Designing a nanobody against a bacterial sulfurtransferase

How does a binder cover greasy side chains while satisfying the charges beside them? This site on a sulfurtransferase from a Rhodospirillaceae bacterium poses that problem. It spans helices and loops, with leucine, phenylalanine and methionine lying among acidic and basic residues. Every structure and binding outcome here comes from computation, with nothing measured in the laboratory.

The target sequence is: MKSIAPAAALKLITAKTAMMIDVREADEYDYENIPGSLLQSLSFFDAELFPDLKDKTLIIMCKAGMRSAAVIKQLEEVGYSDIYNLEGGIVAWEEAKFETEGKKYEALDYQI

The starting nanobody is: EVQLVESGGGLVQAGGSLRLSCVASGIIVSRTPLAWYRQPPGNERDWVATINLIKTSYADSVKGRFTVSRDNAKNTLYLQMNSLEPEDTATYYCWDFRSEIWGQGTLVTVSS

Predicted starting complex, target first:
Amino acid sequence: MKSIAPAAALKLITAKTAMMIDVREADEYDYENIPGSLLQSLSFFDAELFPDLKDKTLIIMCKAGMRSAAVIKQLEEVGYSDIYNLEGGIVAWEEAKFETEGKKYEALDYQI
Amino acid sequence: EVQLVESGGGLVQAGGSLRLSCVASGIIVSRTPLAWYRQPPGNERDWVATINLIKTSYADSVKGRFTVSRDNAKNTLYLQMNSLEPEDTATYYCWDFRSEIWGQGTLVTVSS
């Protein structure tokens, strides 16, 4: 299984040469997500229903790497090969100080 | 707190069958994606199967021989293993993707 570090993933996403797929749950995504990522939760994932993106570079991510690894295994079985696990998931992305969005950034403005 | 307890391992001859159980607490087995993994002696943990809310997926090495099922009344995940081979010898673990909890494992030994 191939992996990609957050800095390298950011370069590909910014250049629009890769797509990021978030396989966490909707409540996790709503709270904090990587901008531009597509939500495809593991709970309802089926590689046969997934859009045909075999001609794209895909970066699959979750919190820390295990859910994304499960999805990658399903996608590899249906012929995906240019597919990467985001090393350390959104936790490593935040540690690198890269941009996220979501309800995380709303809460404190309403307390005043 | 999430707890997962595997049982049903043992010694079996090649061609035989076993059913493993994973009893869960702190989650509802029918509402969360779960997996079976195995660790052969002296090796890394290998993915065996994933069950999510809509399908079950299997590693190529076990397809047609292993079946995952649930018993919702007992909050239990099962792994039915048929046509066992010596290469299936491993400690078998269940895994909860959301809580990131492993069970303690149950040893399966397949003798030739």

Numbering runs sequentially along each chain, without an antibody numbering scheme. The binder meets the site with its three variable loops, CDR1 to CDR3, and part of its framework. Each mutant is built from and compared with the working design, the best one so far, and every edited residue belongs to the binder.

The first mutant has leucine in place of Phe97, a CDR3 residue that rests against the target's Leu42, Met66, Arg67 and Ala70. This variant is predicted to bind less strongly. Leucine reaches only Leu42, so being hydrophobic seems insufficient without the breadth of a ring.

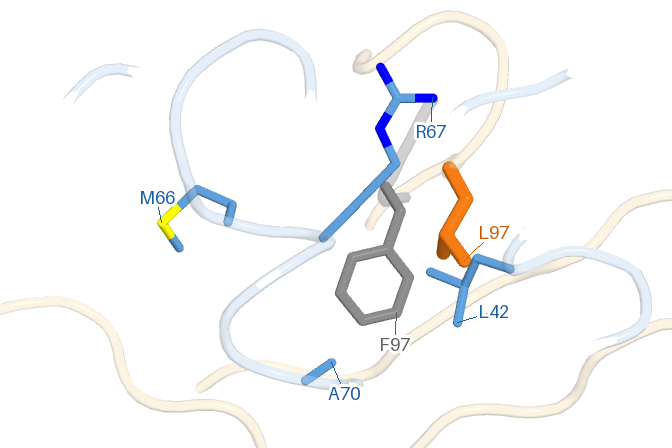
Leucine in place of Phe97 near target Leu42, Met66, Arg67 and Ala70, with the old side chain gray, the new one orange and target residues blue. Only one of the repeated predictions is pictured each time, with dashes for its possible hydrogen bonds; the description keeps to bonds found in a majority of the models.

The next mutant combines serine in place of Pro33, in CDR1, with tyrosine in place of Asn52, in CDR2. The proline lies against target Leu42, while the asparagine touches Ser43 and hydrogen-bonds to the target backbone at Leu42 and Phe45. The modelled pair associates far less readily than the working design. No reliable bound arrangement emerges, and either edit could be responsible.

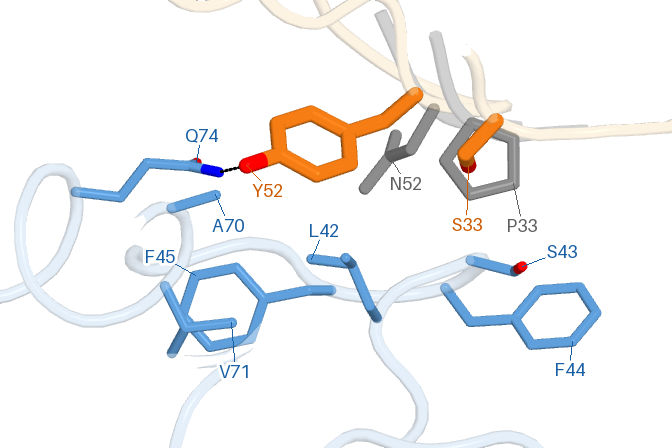
Serine in place of Pro33 and tyrosine in place of Asn52, with target Leu42, Ser43, Phe44 and Phe45.

Within CDR2, isoleucine in place of Leu53 comes with serine in place of Lys55. Leu53 touches target Ser43 and Phe44 and makes a backbone-to-backbone hydrogen bond with Ser43, while Lys55 forms a salt bridge with target Asp46. The predicted effect on binding is a reduction. Isoleucine keeps the leucine's contacts, but serine only grazes Phe45 and Asp46. The missing salt bridge is a plausible cause, though the edits are not separated.

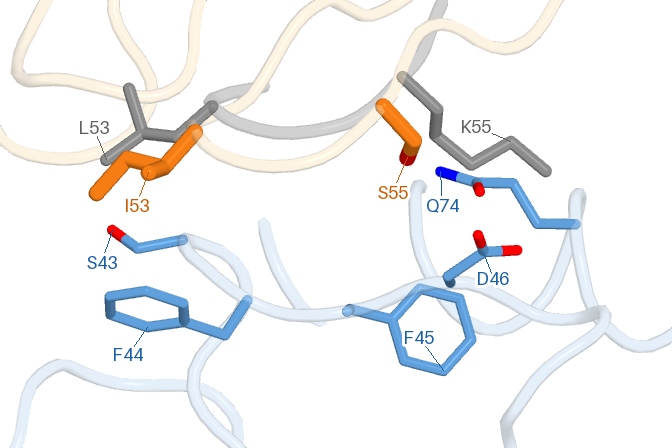
Isoleucine in place of Leu53 and serine in place of Lys55, with target Ser43, Phe44 and Asp46.

Another CDR2 mutant has glutamine in place of Ser57, which sits against target Gln74. The model suggests that this leaves affinity lower than before. Yet glutamine gains hydrogen bonds to Gln74 and the target's Phe45 backbone. The contacts do not explain the loss, although such bonds may fail to repay the cost of stripping water from an amide.

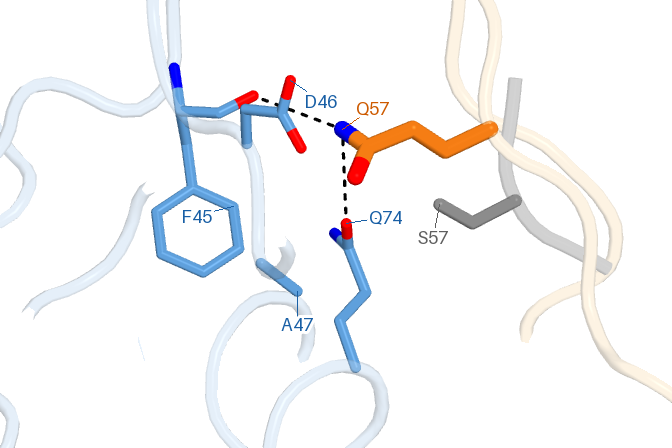
Glutamine in place of Ser57, with target Phe45 and Gln74.

Next comes proline in place of Arg98, a CDR3 residue that forms salt bridges with target Asp27 and Glu28 despite the like charge of target Arg67 nearby. This mutant is expected to bind far less strongly. The model cannot place it with confidence. Proline removes the positive charge and constrains the backbone, and both may matter.

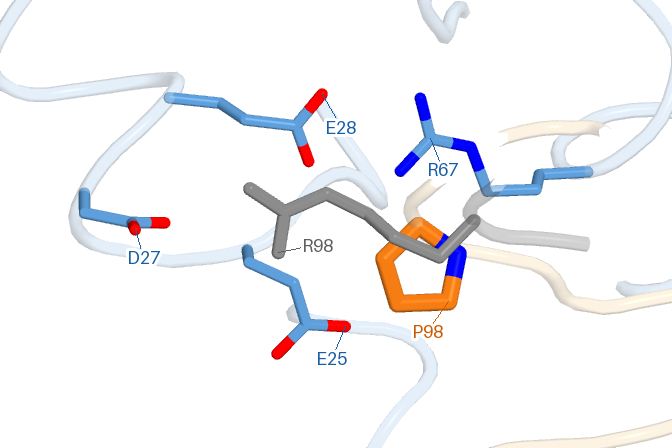
Proline in place of Arg98, with target Glu25, Asp27, Glu28 and Arg67.

Arginine in place of Pro33 alters only the CDR1 residue resting on target Leu42. In the prediction, the mutant associates far less readily than the working design. It has no dependable docked position. A long, charged chain may fit poorly beside Leu42, or the loop may need proline's rigidity.

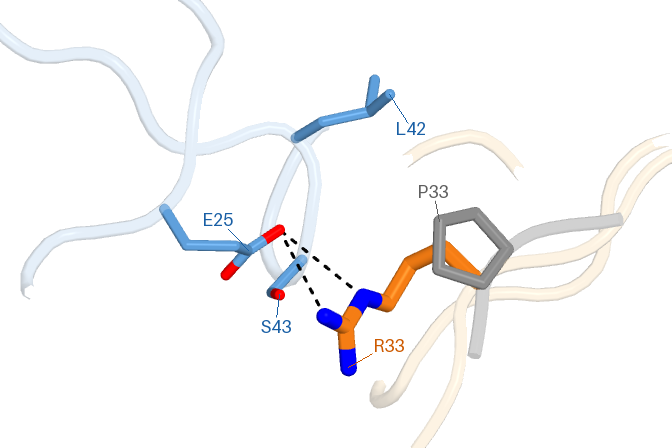
Arginine in place of Pro33, with target Glu25, Leu42 and Ser43.

Aspartate in place of Ile28, in CDR1, is paired with phenylalanine in place of Trp95, in CDR3. Ile28 makes no lasting contact with the target, while Trp95 leans on target Met66. The computed effect on binding is an improvement, and both edits enter the working design. The aspartate also makes no lasting contact, the phenylalanine still meets Met66, and binder Arg98 now touches target Glu25. A smaller ring may let CDR3 settle better, but neither edit can be credited alone.

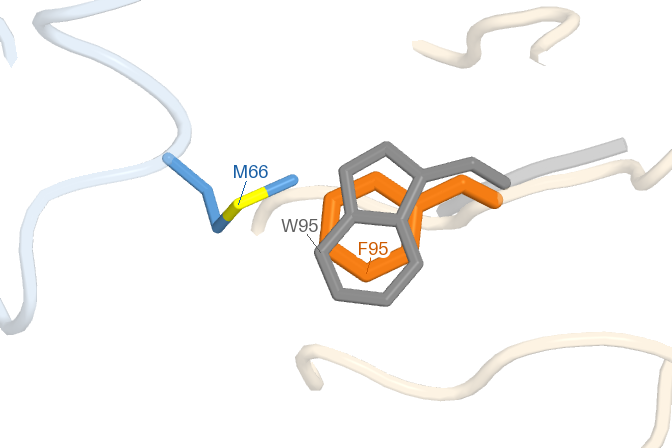
Phenylalanine in place of Trp95, with target Met66.

Lysine in place of Arg98 keeps the charge of a residue that now touches target Glu25 and pairs with Asp27 and Glu28. The model suggests that affinity ends up lower than before. Lysine retains only the Glu25 contact and loses the salt bridges. Arginine's longer reach and broad guanidinium group probably suit these carboxylates in a way that charge alone cannot.

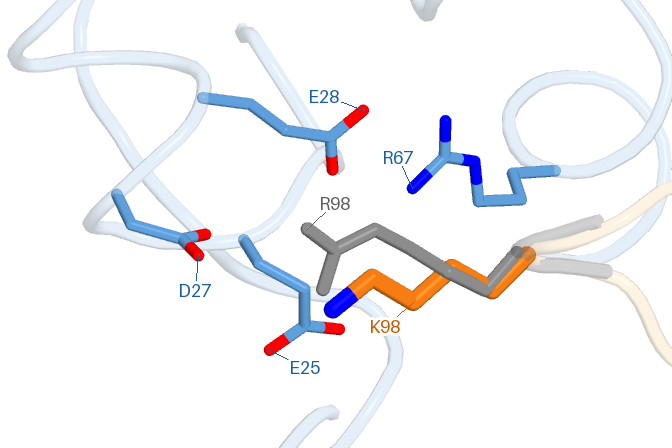
Lysine in place of Arg98, with target Glu25, Asp27, Glu28 and Arg67.

The following mutant has leucine in place of Asn52, whose amide bonds to the target backbone at Leu42 and Phe45. It is predicted to bind less strongly. Leucine touches Leu42 but makes no hydrogen bonds, and binder Ser57 loses contact with target Gln74. Since the old and new side chains are similar in size, the amide's polarity is probably what counts.

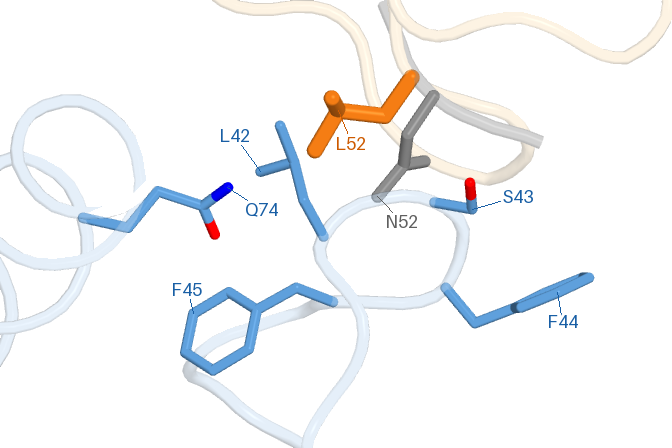
Leucine in place of Asn52, with target Leu42, Ser43 and Phe45.

Tyrosine in place of Phe97 adds a hydroxyl to the ring lying against target Leu42, Met66, Arg67 and Ala70. The modelled mutant associates more readily and becomes the working design. Tyrosine touches the same residues, so the contacts leave the gain unexplained. The hydroxyl may suit the patch's polar edge, though no new hydrogen bond appears.

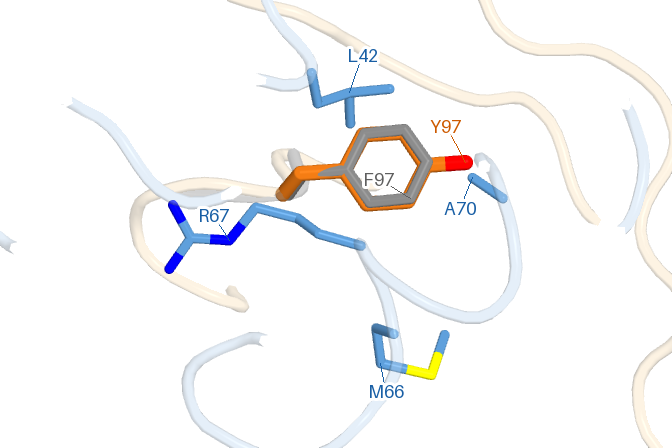
Tyrosine in place of Phe97, with target Leu42, Met66, Arg67 and Ala70.

Back in CDR2, arginine in place of Leu53 changes the residue that lies on target Ser43 and Phe44. The predicted effect on binding is a reduction. Those contacts and the backbone hydrogen bond survive, and binder Ile54 gains a contact with target Phe45. No lost contact accounts for the result, but a charged group may be costly to shield from water here.

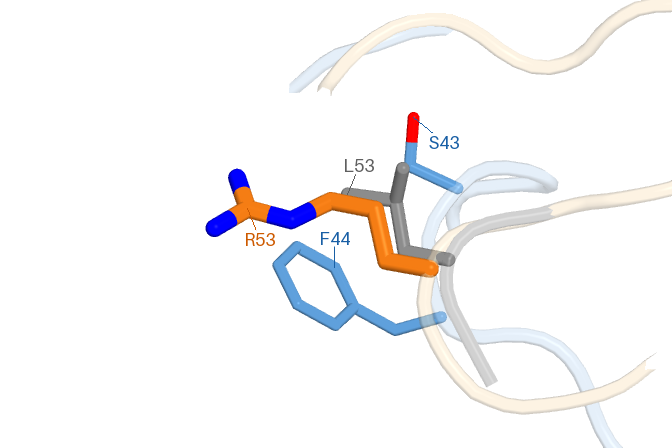
Arginine in place of Leu53, with target Ser43 and Phe44.

In CDR3, proline in place of Phe95 accompanies leucine in place of Glu100. Phe95 rests on target Met66, and Glu100 only brushes target Lys63 and Ala64. The model suggests that affinity stays about where it was, and the working design is unchanged. Proline still touches Met66, leucine settles against Lys63 and Ala64, and binder Tyr37 hydrogen-bonds to the Met66 backbone. However, binder Tyr97 loses target Ala70, so gains and losses may cancel.

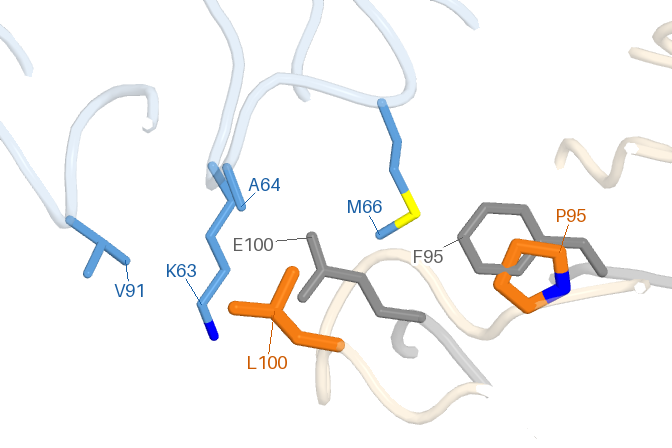
Proline in place of Phe95 and leucine in place of Glu100, with target Lys63, Ala64 and Met66.

Glycine in place of Tyr97 removes the side chain covering target Leu42, Met66, Arg67 and Ala70. This mutant is expected to bind less strongly. Glycine offers only a backbone hydrogen bond to Arg67, and binder Arg98 loses its salt bridge with target Glu28. New contacts elsewhere, including binder Trp47 on Ala70, apparently cannot replace the ring.

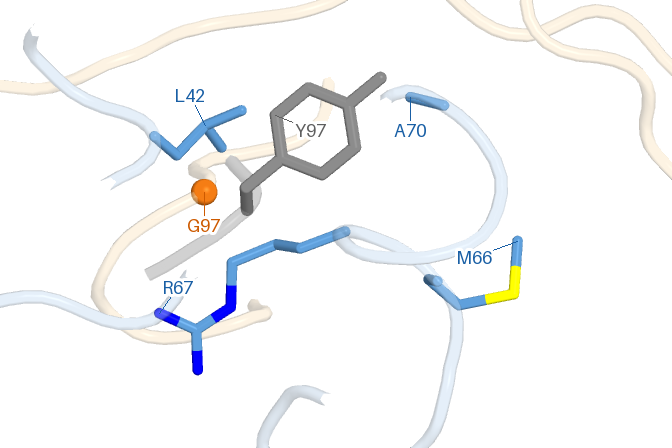
Glycine in place of Tyr97, with target Leu42, Met66, Arg67 and Ala70.

Asparagine in place of Pro33 is combined with phenylalanine in place of Arg98. Here the proline touches target Leu42 and Ser43, and the arginine engages target Glu25, Asp27 and Glu28. The modelled mutant associates far less readily than the working design. Asparagine keeps the proline's contacts and adds a hydrogen bond to Ser43, whereas phenylalanine finds no steady partner. The lost salt bridges are a likely cause, but removing the proline may also contribute.

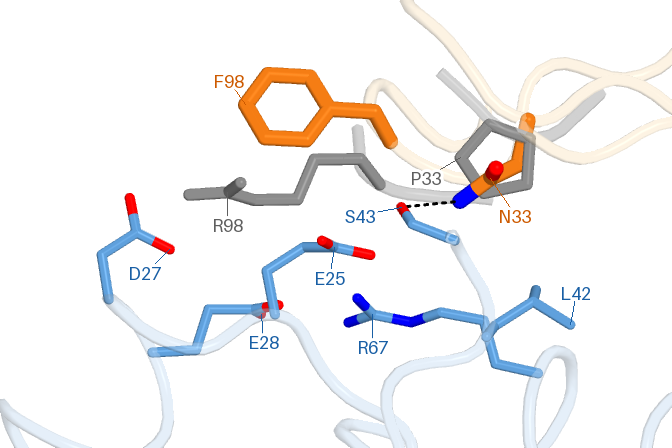
Asparagine in place of Pro33 and phenylalanine in place of Arg98, with target Glu25, Asp27, Glu28, Leu42 and Ser43.

Phenylalanine in place of Ser57 enlarges the small CDR2 residue beside target Gln74. The computed effect on binding is an improvement, and the edit joins the working design. The ring keeps the Gln74 contact and also lies against target Phe45. Given glutamine's poorer showing here, the gain probably comes from burying nonpolar surface rather than from size alone.

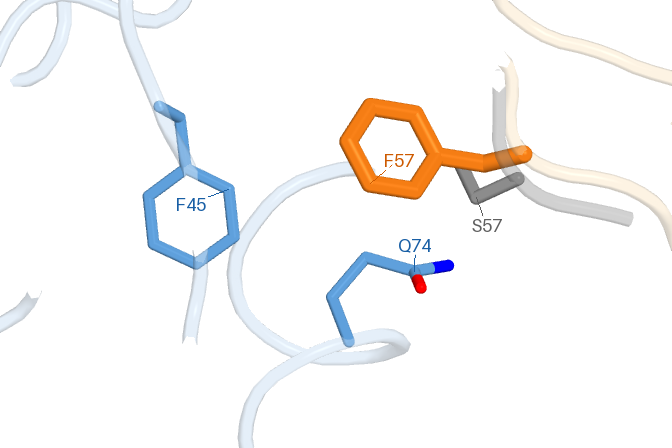
Phenylalanine in place of Ser57, with target Phe45 and Gln74.

Proline in place of Leu53 changes the residue that touches target Phe44 and bonds through its backbone to Ser43. The model suggests that this leaves affinity lower than before. Proline still touches Ser43 but loses both Phe44 and the hydrogen bond. Its lack of a backbone NH may explain the missing bond, although the arginine mutant indicates that keeping this bond is not enough.

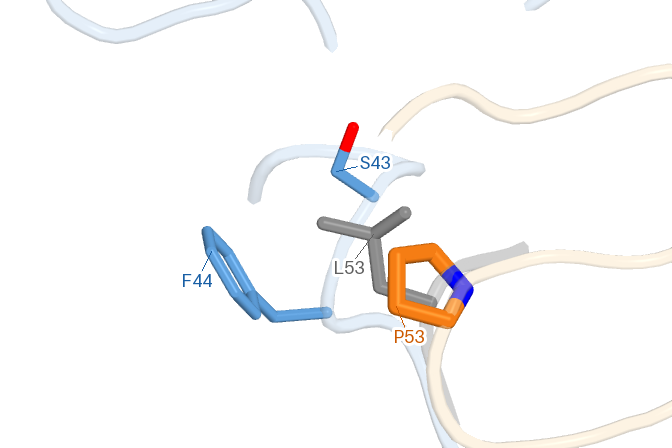
Proline in place of Leu53, with target Ser43 and Phe44.

Glutamine in place of Phe95 comes with phenylalanine in place of Tyr97. Both old residues touch target Met66, and the tyrosine also meets Leu42, Arg67 and Ala70. This mutant is predicted to bind far less strongly. Glutamine still reaches Met66, but the ring at 97 loses Ala70 and binder Arg98 loses target Glu25, while binder Glu100 gains a salt bridge with target Lys63. Undoing the tyrosine edit probably costs something, and a polar amide against methionine may add to that cost.

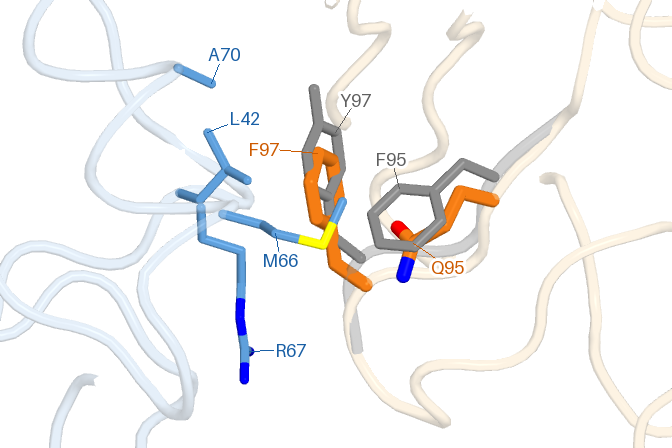
Glutamine in place of Phe95 and phenylalanine in place of Tyr97, with target Leu42, Met66, Arg67 and Ala70.

The best design overall carries Asp28, Phe57, Phe95 and Tyr97. It is predicted to bind far better than the starting nanobody, with a confidently modelled interface.

Its sequence is: EVQLVESGGGLVQAGGSLRLSCVASGIDVSRTPLAWYRQPPGNERDWVATINLIKTFYADSVKGRFTVSRDNAKNTLYLQMNSLEPEDTATYYCFDYRSEIWGQGTLVTVSS

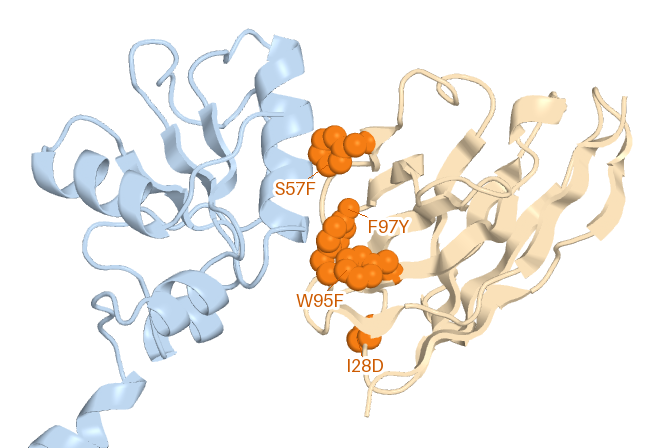
The final complex, with the target pale blue, the binder pale orange and side chains that differ from the start as orange spheres.

For this target, the predictions favor aromatic rings over the nonpolar patches: tyrosine at binder position 97 across target Leu42, Met66, Arg67 and Ala70, and phenylalanine at 57 against target Phe45 and Gln74. They also favor a nonpolar residue at 95 on target Met66, though that position is never edited alone. Around these, they favor keeping the binder's Arg98 for target Asp27 and Glu28, Asn52 for the target backbone, Leu53 against target Ser43 and Phe44, and Pro33 against target Leu42. Binder Lys55 probably earns its place by pairing with target Asp46. The framework's Tyr37, Trp47, Lys63 and Trp102 also meet the target, but go untested.

The predictions disfavor removing the ring at 97, replacing Arg98 even with lysine, losing the amide at 52, putting arginine at 33 or 53, and putting proline at 53. Extra hydrogen bonds, as glutamine makes at 57, do not by themselves bring better predicted binding.